Interviewer: Exposed greasy side chains lie among charges of both signs at this site on an ABM domain-containing protein, so a binder has to repay the cost of stripping water from a very mixed surface. Our candidate is a nanobody, with residues numbered sequentially along each chain.

The target is: MPYVKIMATLLAKPGKAEELETLLFAMAPDCRMEPGNLRWDVWRDQAKADRYILDELYIDNAAAAAHRATPHFKNYLSRIHDLAERTAFVLDPVLVANKNG

The starting nanobody is: QLQLVESGGGLVQAGGSLRLSCTASGSTFKMGWFRQGPGKEREFVAVITVETGTFYYVDSVKGRFTISRDNAKNTLYLQMNSLKSEDTAVYYCAAIDESPYVRFAYWGKGTRVTVSS

Predicted complex (target, then binder):
Amino acid sequence: MPYVKIMATLLAKPGKAEELETLLFAMAPDCRMEPGNLRWDVWRDQAKADRYILDELYIDNAAAAAHRATPHFKNYLSRIHDLAERTAFVLDPVLVANKNG
Amino acid sequence: QLQLVESGGGLVQAGGSLRLSCTASGSTFKMGWFRQGPGKEREFVAVITVETGTFYYVDSVKGRFTISRDNAKNTLYLQMNSLKSEDTAVYYCAAIDESPYVRFAYWGKGTRVTVSS
């Protein structure tokens, strides 16, 4: 059963990094509460401090589609292009280590 | 050490019902059920977010299975109705604690469900 990975790059527009962080931090609890969400984390590029990477994981494609239908995703999408240059990837696993507990 | 203990498995005729339970020894963020049928890989069945009670099911069990939780007893349930032979599997309880980087890291030993025709 392959999980679904989403990664997004967000390069903050000039003067927008604080506002971008505020949006992302406010959004994170809502994303993590989605029952099909397995990870929703924000990373920052060490070499370029205004570039952020979203690291998301969903139980399957239907869960990823449900994420895109949420009010918090729609709010994010309505604001994100004013704050950042966004590129997002929906990814299949090619080689992914999995840990059974 | 978070521990998960399943119970409630057994032999049931097709069309019948069975209720599985899983008691957790500590706090969890999400709890879910997975199953492994004979000769098959383990597959996702259902998950619940503990704080909100929101849930998600694999399509093959929608309308037949209900995931729920008793917060006071720290116990997860799976009510399985209209059982089919393809539901025969070992059912595993699994959990995510509040660790930010761990998917389902905690697993029970499983409880066997056999659906006879």

Designer: Every structure and every change in binding we discuss is computed, not measured. Each round alters the nanobody baseline, meaning the best design so far.

Interviewer: Take Val47Trp, just before the CDR2 loop, with Ile96Met in CDR3. True or false: they cost the binder some binding.

Designer: True, predicted binding is lost. Neither the start nor this variant can be placed reliably on the target, so no contacts explain it.

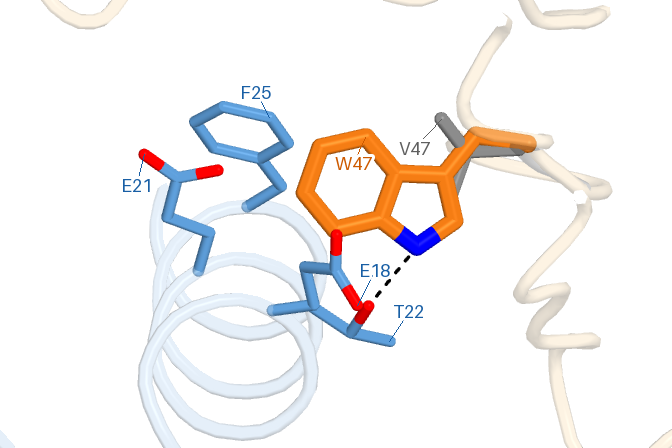
Val47Trp is shown near target Glu18, Glu21, Thr22 and Phe25, with the old binder laid onto the new pose, the old side chain gray, the new one orange and target residues blue. Dashes in these pictures mark polar contacts in a single prediction; the discussion ignores those that don't recur across predictions.

Interviewer: Say whether Phe29Tyr in CDR1, with Pro100Gln in CDR3, raises binding.

Designer: It doesn't; the pair lowers predicted binding. One substitution adds a hydroxyl and the other frees the backbone, but the pose stays uncertain.

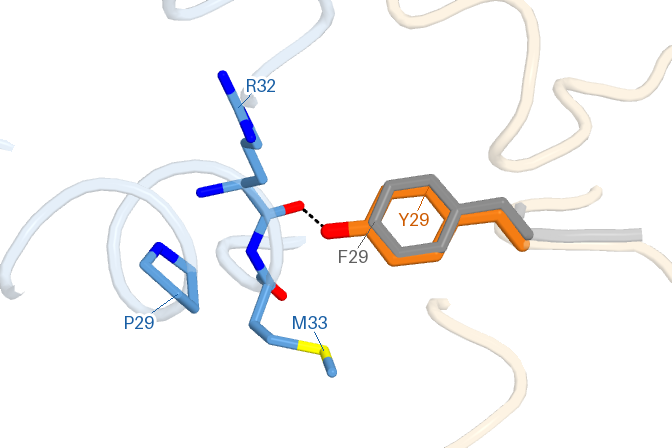
Phe29Tyr is shown with target Pro29, Arg32 and Met33.

Interviewer: Does Phe29Tyr with Tyr56Trp, just after CDR2, reduce affinity?

Designer: Yes, the computed affinity falls. Both aromatic side chains grow, and no dependable interface appears.

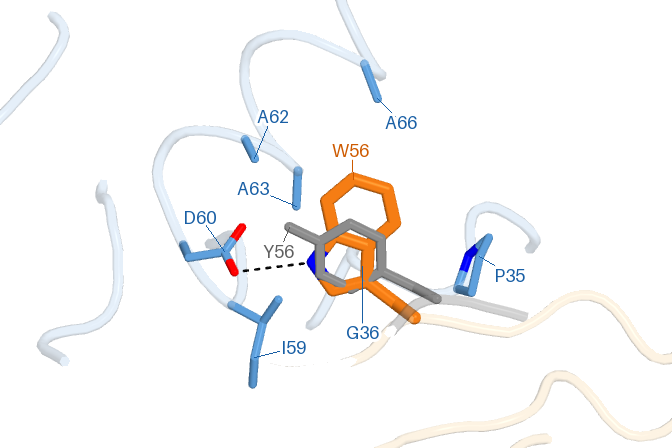
Tyr56Trp is shown with target Pro35, Ile59, Asp60, Ala62 and Ala63.

Interviewer: Compare the baseline with a variant carrying Thr52Gly in CDR2 and Arg103Asn in CDR3. Which binds more tightly?

Designer: The baseline is predicted to. Loosening one loop and removing a positive charge from the other leaves the placement unresolved.

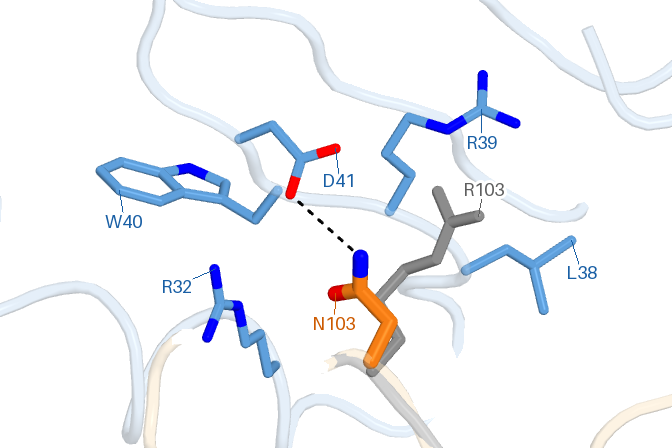
Arg103Asn is shown with target Arg32, Leu38, Arg39 and Asp41, the old binder laid onto the new pose.

Interviewer: Would Phe104Tyr, in CDR3, be preferred for engaging the target?

Designer: No, the baseline is expected to bind better. The added hydroxyl is the only difference, though without a trustworthy pose I can't say what it meets.

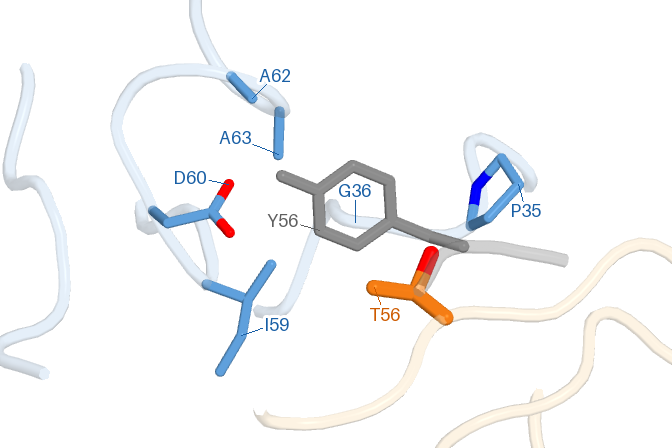
Tyr56Thr is shown with target Pro35, Ile59, Asp60, Ala62 and Ala63.

Interviewer: Before Phe104Tyr in the order of rounds comes Phe29Tyr with Tyr56Thr. Would that pair be considered affinity-maturing?

Designer: No, it erodes predicted affinity. Position 56 trades its ring for a short polar side chain, and again no reliable contacts explain the result. Like Phe104Tyr after it, the pair is dropped.

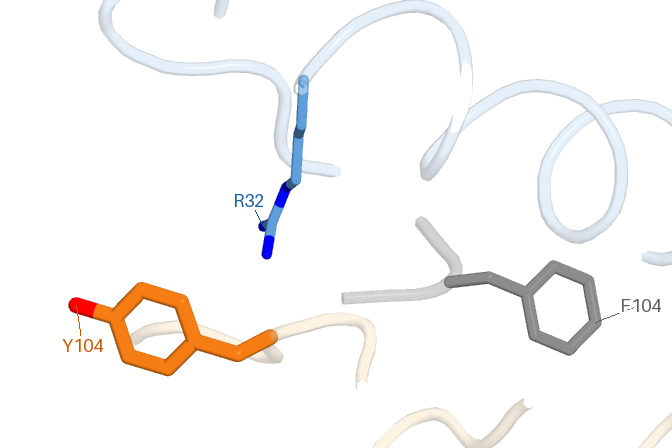
Phe104Tyr is shown with target Arg32, the old binder laid onto the new pose.

Interviewer: True or false: Phe55Met in CDR2, with Ile96Leu, costs some binding.

Designer: True, modelled binding is lost. Both positions stay hydrophobic while changing shape, and the complex is too uncertain to suggest a cause.

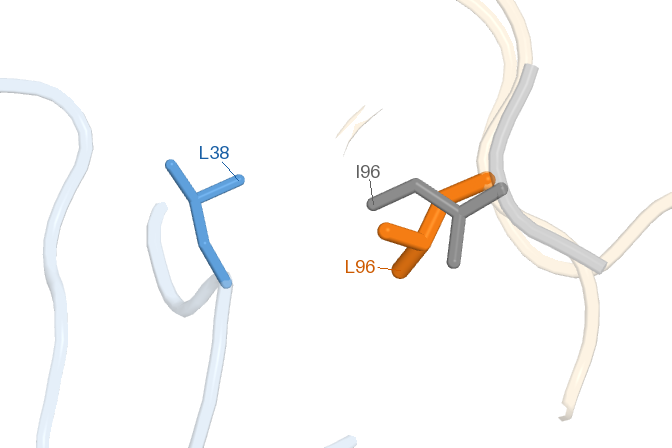
Ile96Leu is shown with target Leu38.

Interviewer: Say whether Asp97Gly with Ala105Asp raises binding.

Designer: It doesn't; predicted binding drops. The pair effectively moves a negative charge along CDR3, and the nanobody still has no settled position.

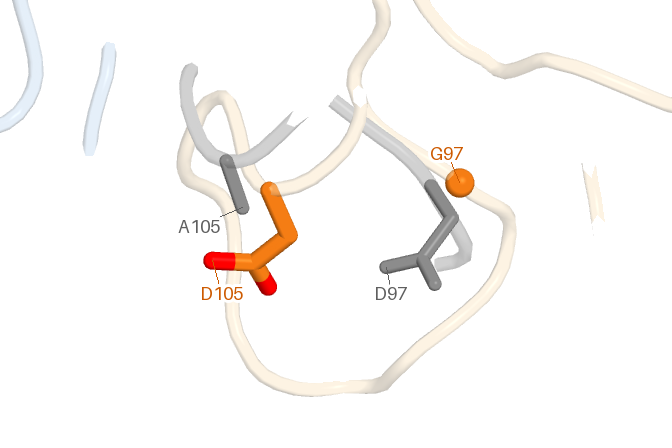
Ala105Asp and Asp97Gly are shown, with no target residue close enough to draw.

Interviewer: Does Phe29Tyr with Thr54Phe, which adds a ring to CDR2, reduce affinity?

Designer: Yes, it reduces predicted affinity, with no credible contacts to interpret. The starting nanobody remains the baseline.

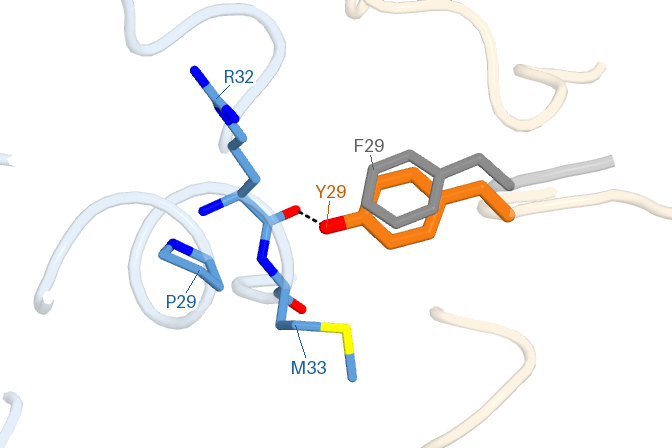
Phe29Tyr is shown with target Pro29, Arg32 and Met33.

Interviewer: Compare the baseline with Arg103Glu, which reverses the charge of a residue with no established partner. Which binds more tightly?

Designer: The variant, by a large predicted margin, and it has a credible pose. Binder Glu103 forms a salt bridge with target Arg39, rests against target Leu57 and makes a backbone-to-backbone hydrogen bond with target Leu38. The old arginine probably repels target Arg39. The earlier asparagine removes that repulsion without supplying an opposite charge, although its companion substitution clouds the comparison. Glu103 is carried forward.

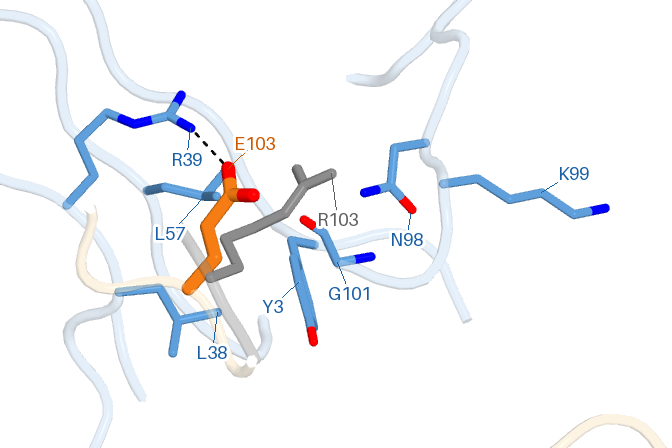
Arg103Glu is shown with target Leu38, Arg39, Leu57 and Lys99.

Interviewer: Binder Thr49, in CDR2, lies against target Met33 and hydrogen-bonds to its backbone, while binder Val102 touches target Leu38 and Arg39. Would Thr49Val with Val102Ser be preferred?

Designer: Yes, it is predicted to bind better, and both substitutions join the baseline. Val49 gives up the hydrogen bond but covers target Pro35 as well as Met33, and Ser102 keeps only target Leu38. A methyl in place of a hydroxyl plausibly suits that greasy methionine and proline patch, but neither substitution can take the credit alone.

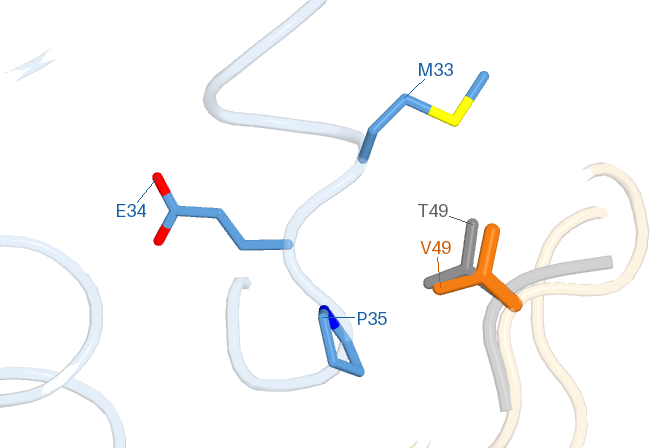
Thr49Val is shown with target Met33, Glu34 and Pro35.

Interviewer: Binder Phe29 leans on target Arg32 and Met33. Would Phe29Trp be considered affinity-maturing?

Designer: No, it erodes computed affinity, so phenylalanine stays. Tryptophan meets the same residues, so the contacts don't explain the loss. The larger ring may simply fit less comfortably.

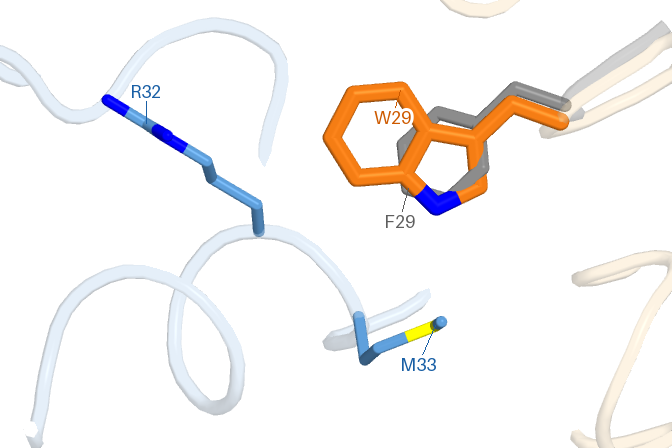
Phe29Trp is shown with target Arg32 and Met33.

Interviewer: Binder Phe55 only grazes target Pro35, and binder Ala105 has no lasting contact. True or false: Phe55Thr with Ala105Asp costs some binding.

Designer: False; it gains predicted binding and becomes the baseline. Thr55 still just brushes target Pro35, while Asp105 forms a salt bridge with target Lys99. Binder Glu103 loses its packing against target Leu57. The new charge pair is a likely contributor, though it isn't isolated. Ala105Asp also appears in an earlier losing pair, so its value may depend on its companion or on an established pose.

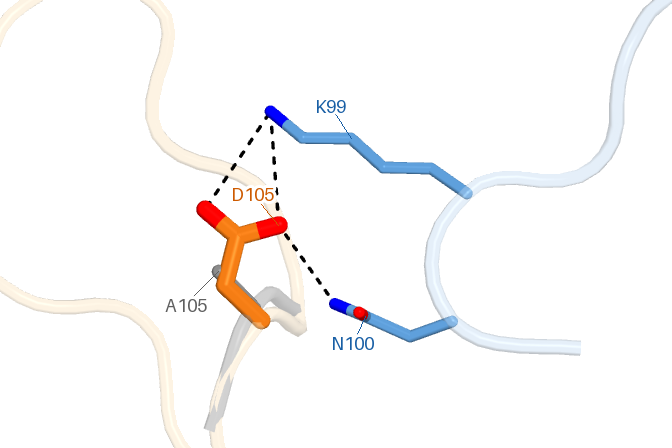
Ala105Asp is shown with target Lys99 and Asn100.

Interviewer: Binder Glu51, in CDR2, sits against target Met33. Say whether Glu51Ser raises binding.

Designer: It doesn't; predicted binding is about flat, and the baseline keeps glutamate. Serine hardly reaches target Met33, which suggests that this contact and this charge add little.

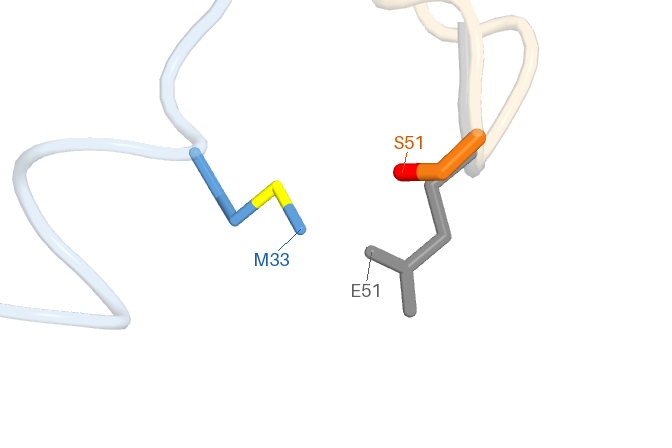
Glu51Ser is shown with target Met33.

Interviewer: Binder Glu51 still has that contact, and binder Glu103 now only skims target Leu38, Arg39, Leu57 and Lys99. Does Glu51Gly with Glu103Asp reduce affinity?

Designer: Yes, it reduces modelled affinity, and neither is kept. Gly51 loses steady touch with the target, while Asp103 forms salt bridges with target Arg39 and Lys99, so gaining bridges doesn't guarantee a better design. Glycine may loosen CDR2, or the shorter acid may pull CDR3 out of place. This round can't separate the two.

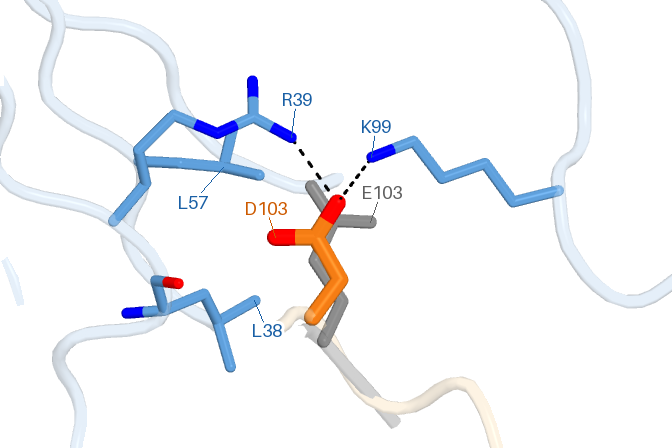
Glu103Asp is shown with target Leu38, Arg39, Leu57 and Lys99.

Interviewer: Binder Phe29 covers target Arg32 and Met33, and binder Tyr101 hydrogen-bonds through its backbone to target Arg39. Compare Phe29Ser plus Tyr101Trp with the baseline: which binds more tightly?

Designer: The baseline does, in the prediction. Trp101 settles against target Arg39 and Trp43, but Ser29 holds no steady contact, and binder Tyr56 loses its packing against target Ile59. I infer that the new surface doesn't repay what is lost elsewhere.

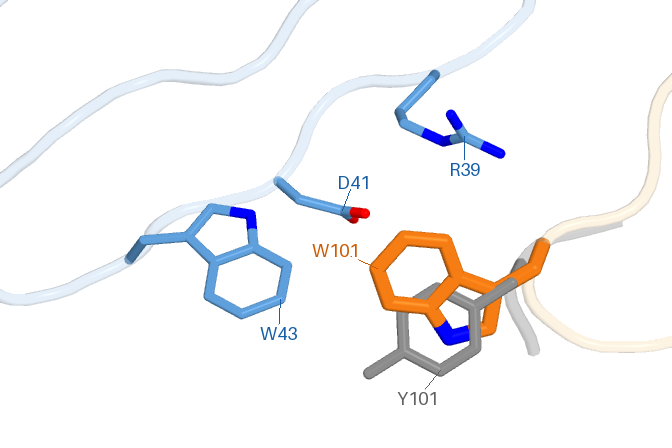
Tyr101Trp is shown with target Arg39, Asp41 and Trp43.

Interviewer: Binder Tyr56 nestles among target Pro35, Ile59, Asp60, Ala62 and Ala63, hydrogen-bonding to that aspartate and to the backbone of target Ala63. Binder Glu103 has the same light contacts as before. Would Tyr56Asn with Glu103Asp be preferred?

Designer: No, the baseline is predicted to bind far better, and the variant can no longer be placed reliably. Asp103 is compatible with a defined pose when paired with Gly51, so suspicion falls on losing the tyrosine. Asparagine is probably too short to fill its space and reach its partners, though that substitution isn't seen alone.

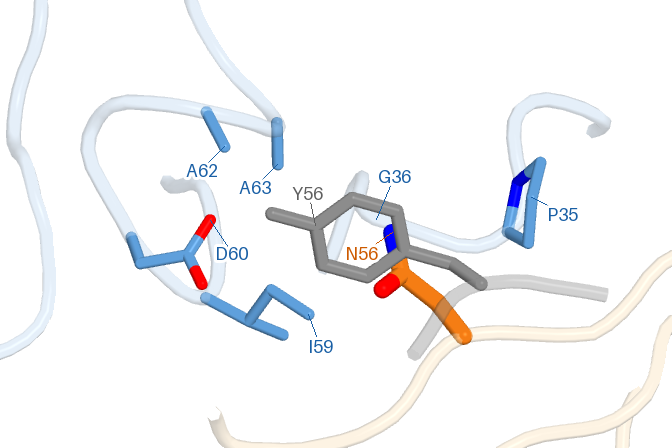
Tyr56Asn is shown with target Pro35, Ile59, Asp60, Ala62 and Ala63.

Interviewer: Return to binder Phe29, on target Arg32 and Met33, and binder Tyr101, with its backbone bond to target Arg39. Would Phe29Trp with Tyr101Glu be considered affinity-maturing?

Designer: No, it erodes predicted affinity severely. Trp29 keeps the same partners, while the backbone of Glu101 bonds to target Lys99 instead. Phe29Trp is already unfavorable alone, and the deeper loss may reflect a shift in CDR3 when an acid replaces the ring.

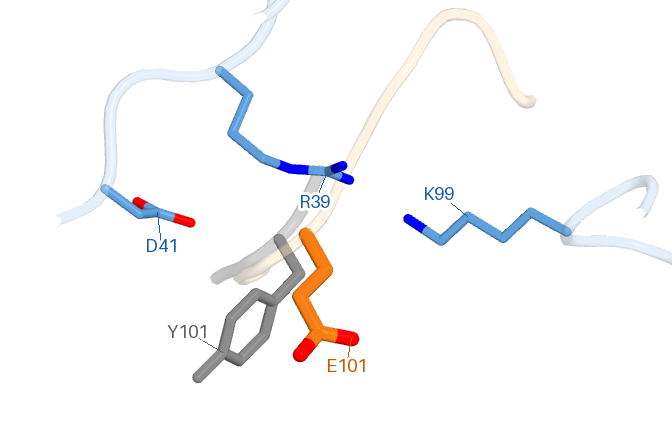
Tyr101Glu is shown with target Arg39, Asp41 and Lys99.

Interviewer: Binder Thr54 touches target Pro35, and binder Pro100 has no stable partner. True or false: Thr54Ser with Pro100Ser costs some binding.

Designer: False; it gains predicted binding, and both are kept. Ser54 still touches target Pro35 and Ser100 makes no steady contact, so the differences lie elsewhere. Binder Tyr101 now meets target Arg32, binder Ser102 meets target Arg39, and binder Glu103 recovers its backbone bond with target Leu38, while binder Val47 leaves target Ile59. Removing the proline may let CDR3 settle more closely, but either substitution could contribute.

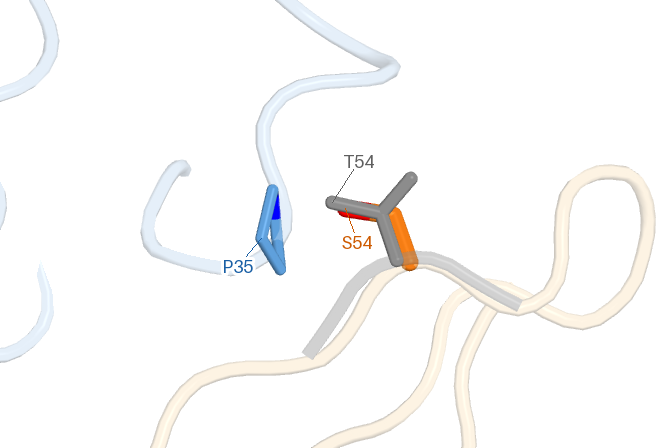
Thr54Ser is shown with target Pro35.

Interviewer: Which design is best overall?

Designer: That last variant, carrying Thr49Val, Thr54Ser, Phe55Thr, Pro100Ser, Val102Ser, Arg103Glu and Ala105Asp. It is predicted to bind far better than the start, with a confidently modelled interface.

Its sequence is: QLQLVESGGGLVQAGGSLRLSCTASGSTFKMGWFRQGPGKEREFVAVIVVETGSTYYVDSVKGRFTISRDNAKNTLYLQMNSLKSEDTAVYYCAAIDESSYSEFDYWGKGTRVTVSS

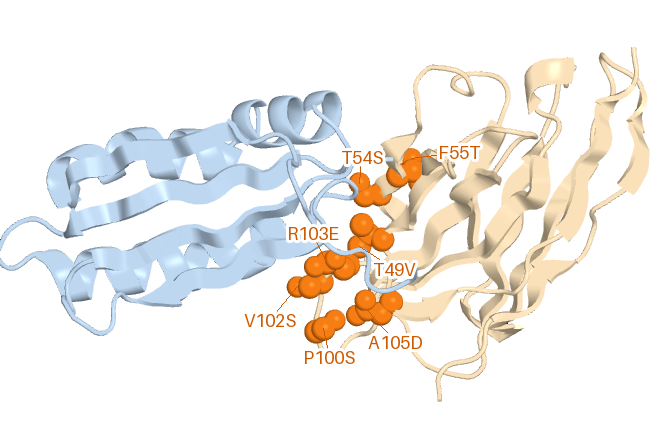
The whole final complex is shown with the target pale blue, the binder pale orange and the side chains that differ from the start as orange spheres.

Interviewer: What does this target want from a binder?

Designer: The predictions favor acids in CDR3 facing the target's basic residues: glutamate at 103 for target Arg39, the clearest single gain, and aspartate at 105 for target Lys99. Between them, binder Phe104 lies on target Leu38, and serines at 100 and 102 are compatible with a close fit.

They also favor covering the target's Arg32 to Pro35 stretch with binder Phe29 and Val49, with small side chains at 54 and 55, while binder Lys30 hydrogen-bonds to the backbone of target Arg32, Glu34 and Asn37. Tyrosine at binder position 56 supplies both a ring and hydrogen bonds around target Ile59 to Ala63. Binder position 51 tolerates serine.

They disfavor arginine at 103 and tryptophan at 29. Less certainly, because the evidence comes from paired substitutions, they disfavor shrinking binder Phe29, shortening Glu103 to aspartate, and replacing Tyr56 or Tyr101.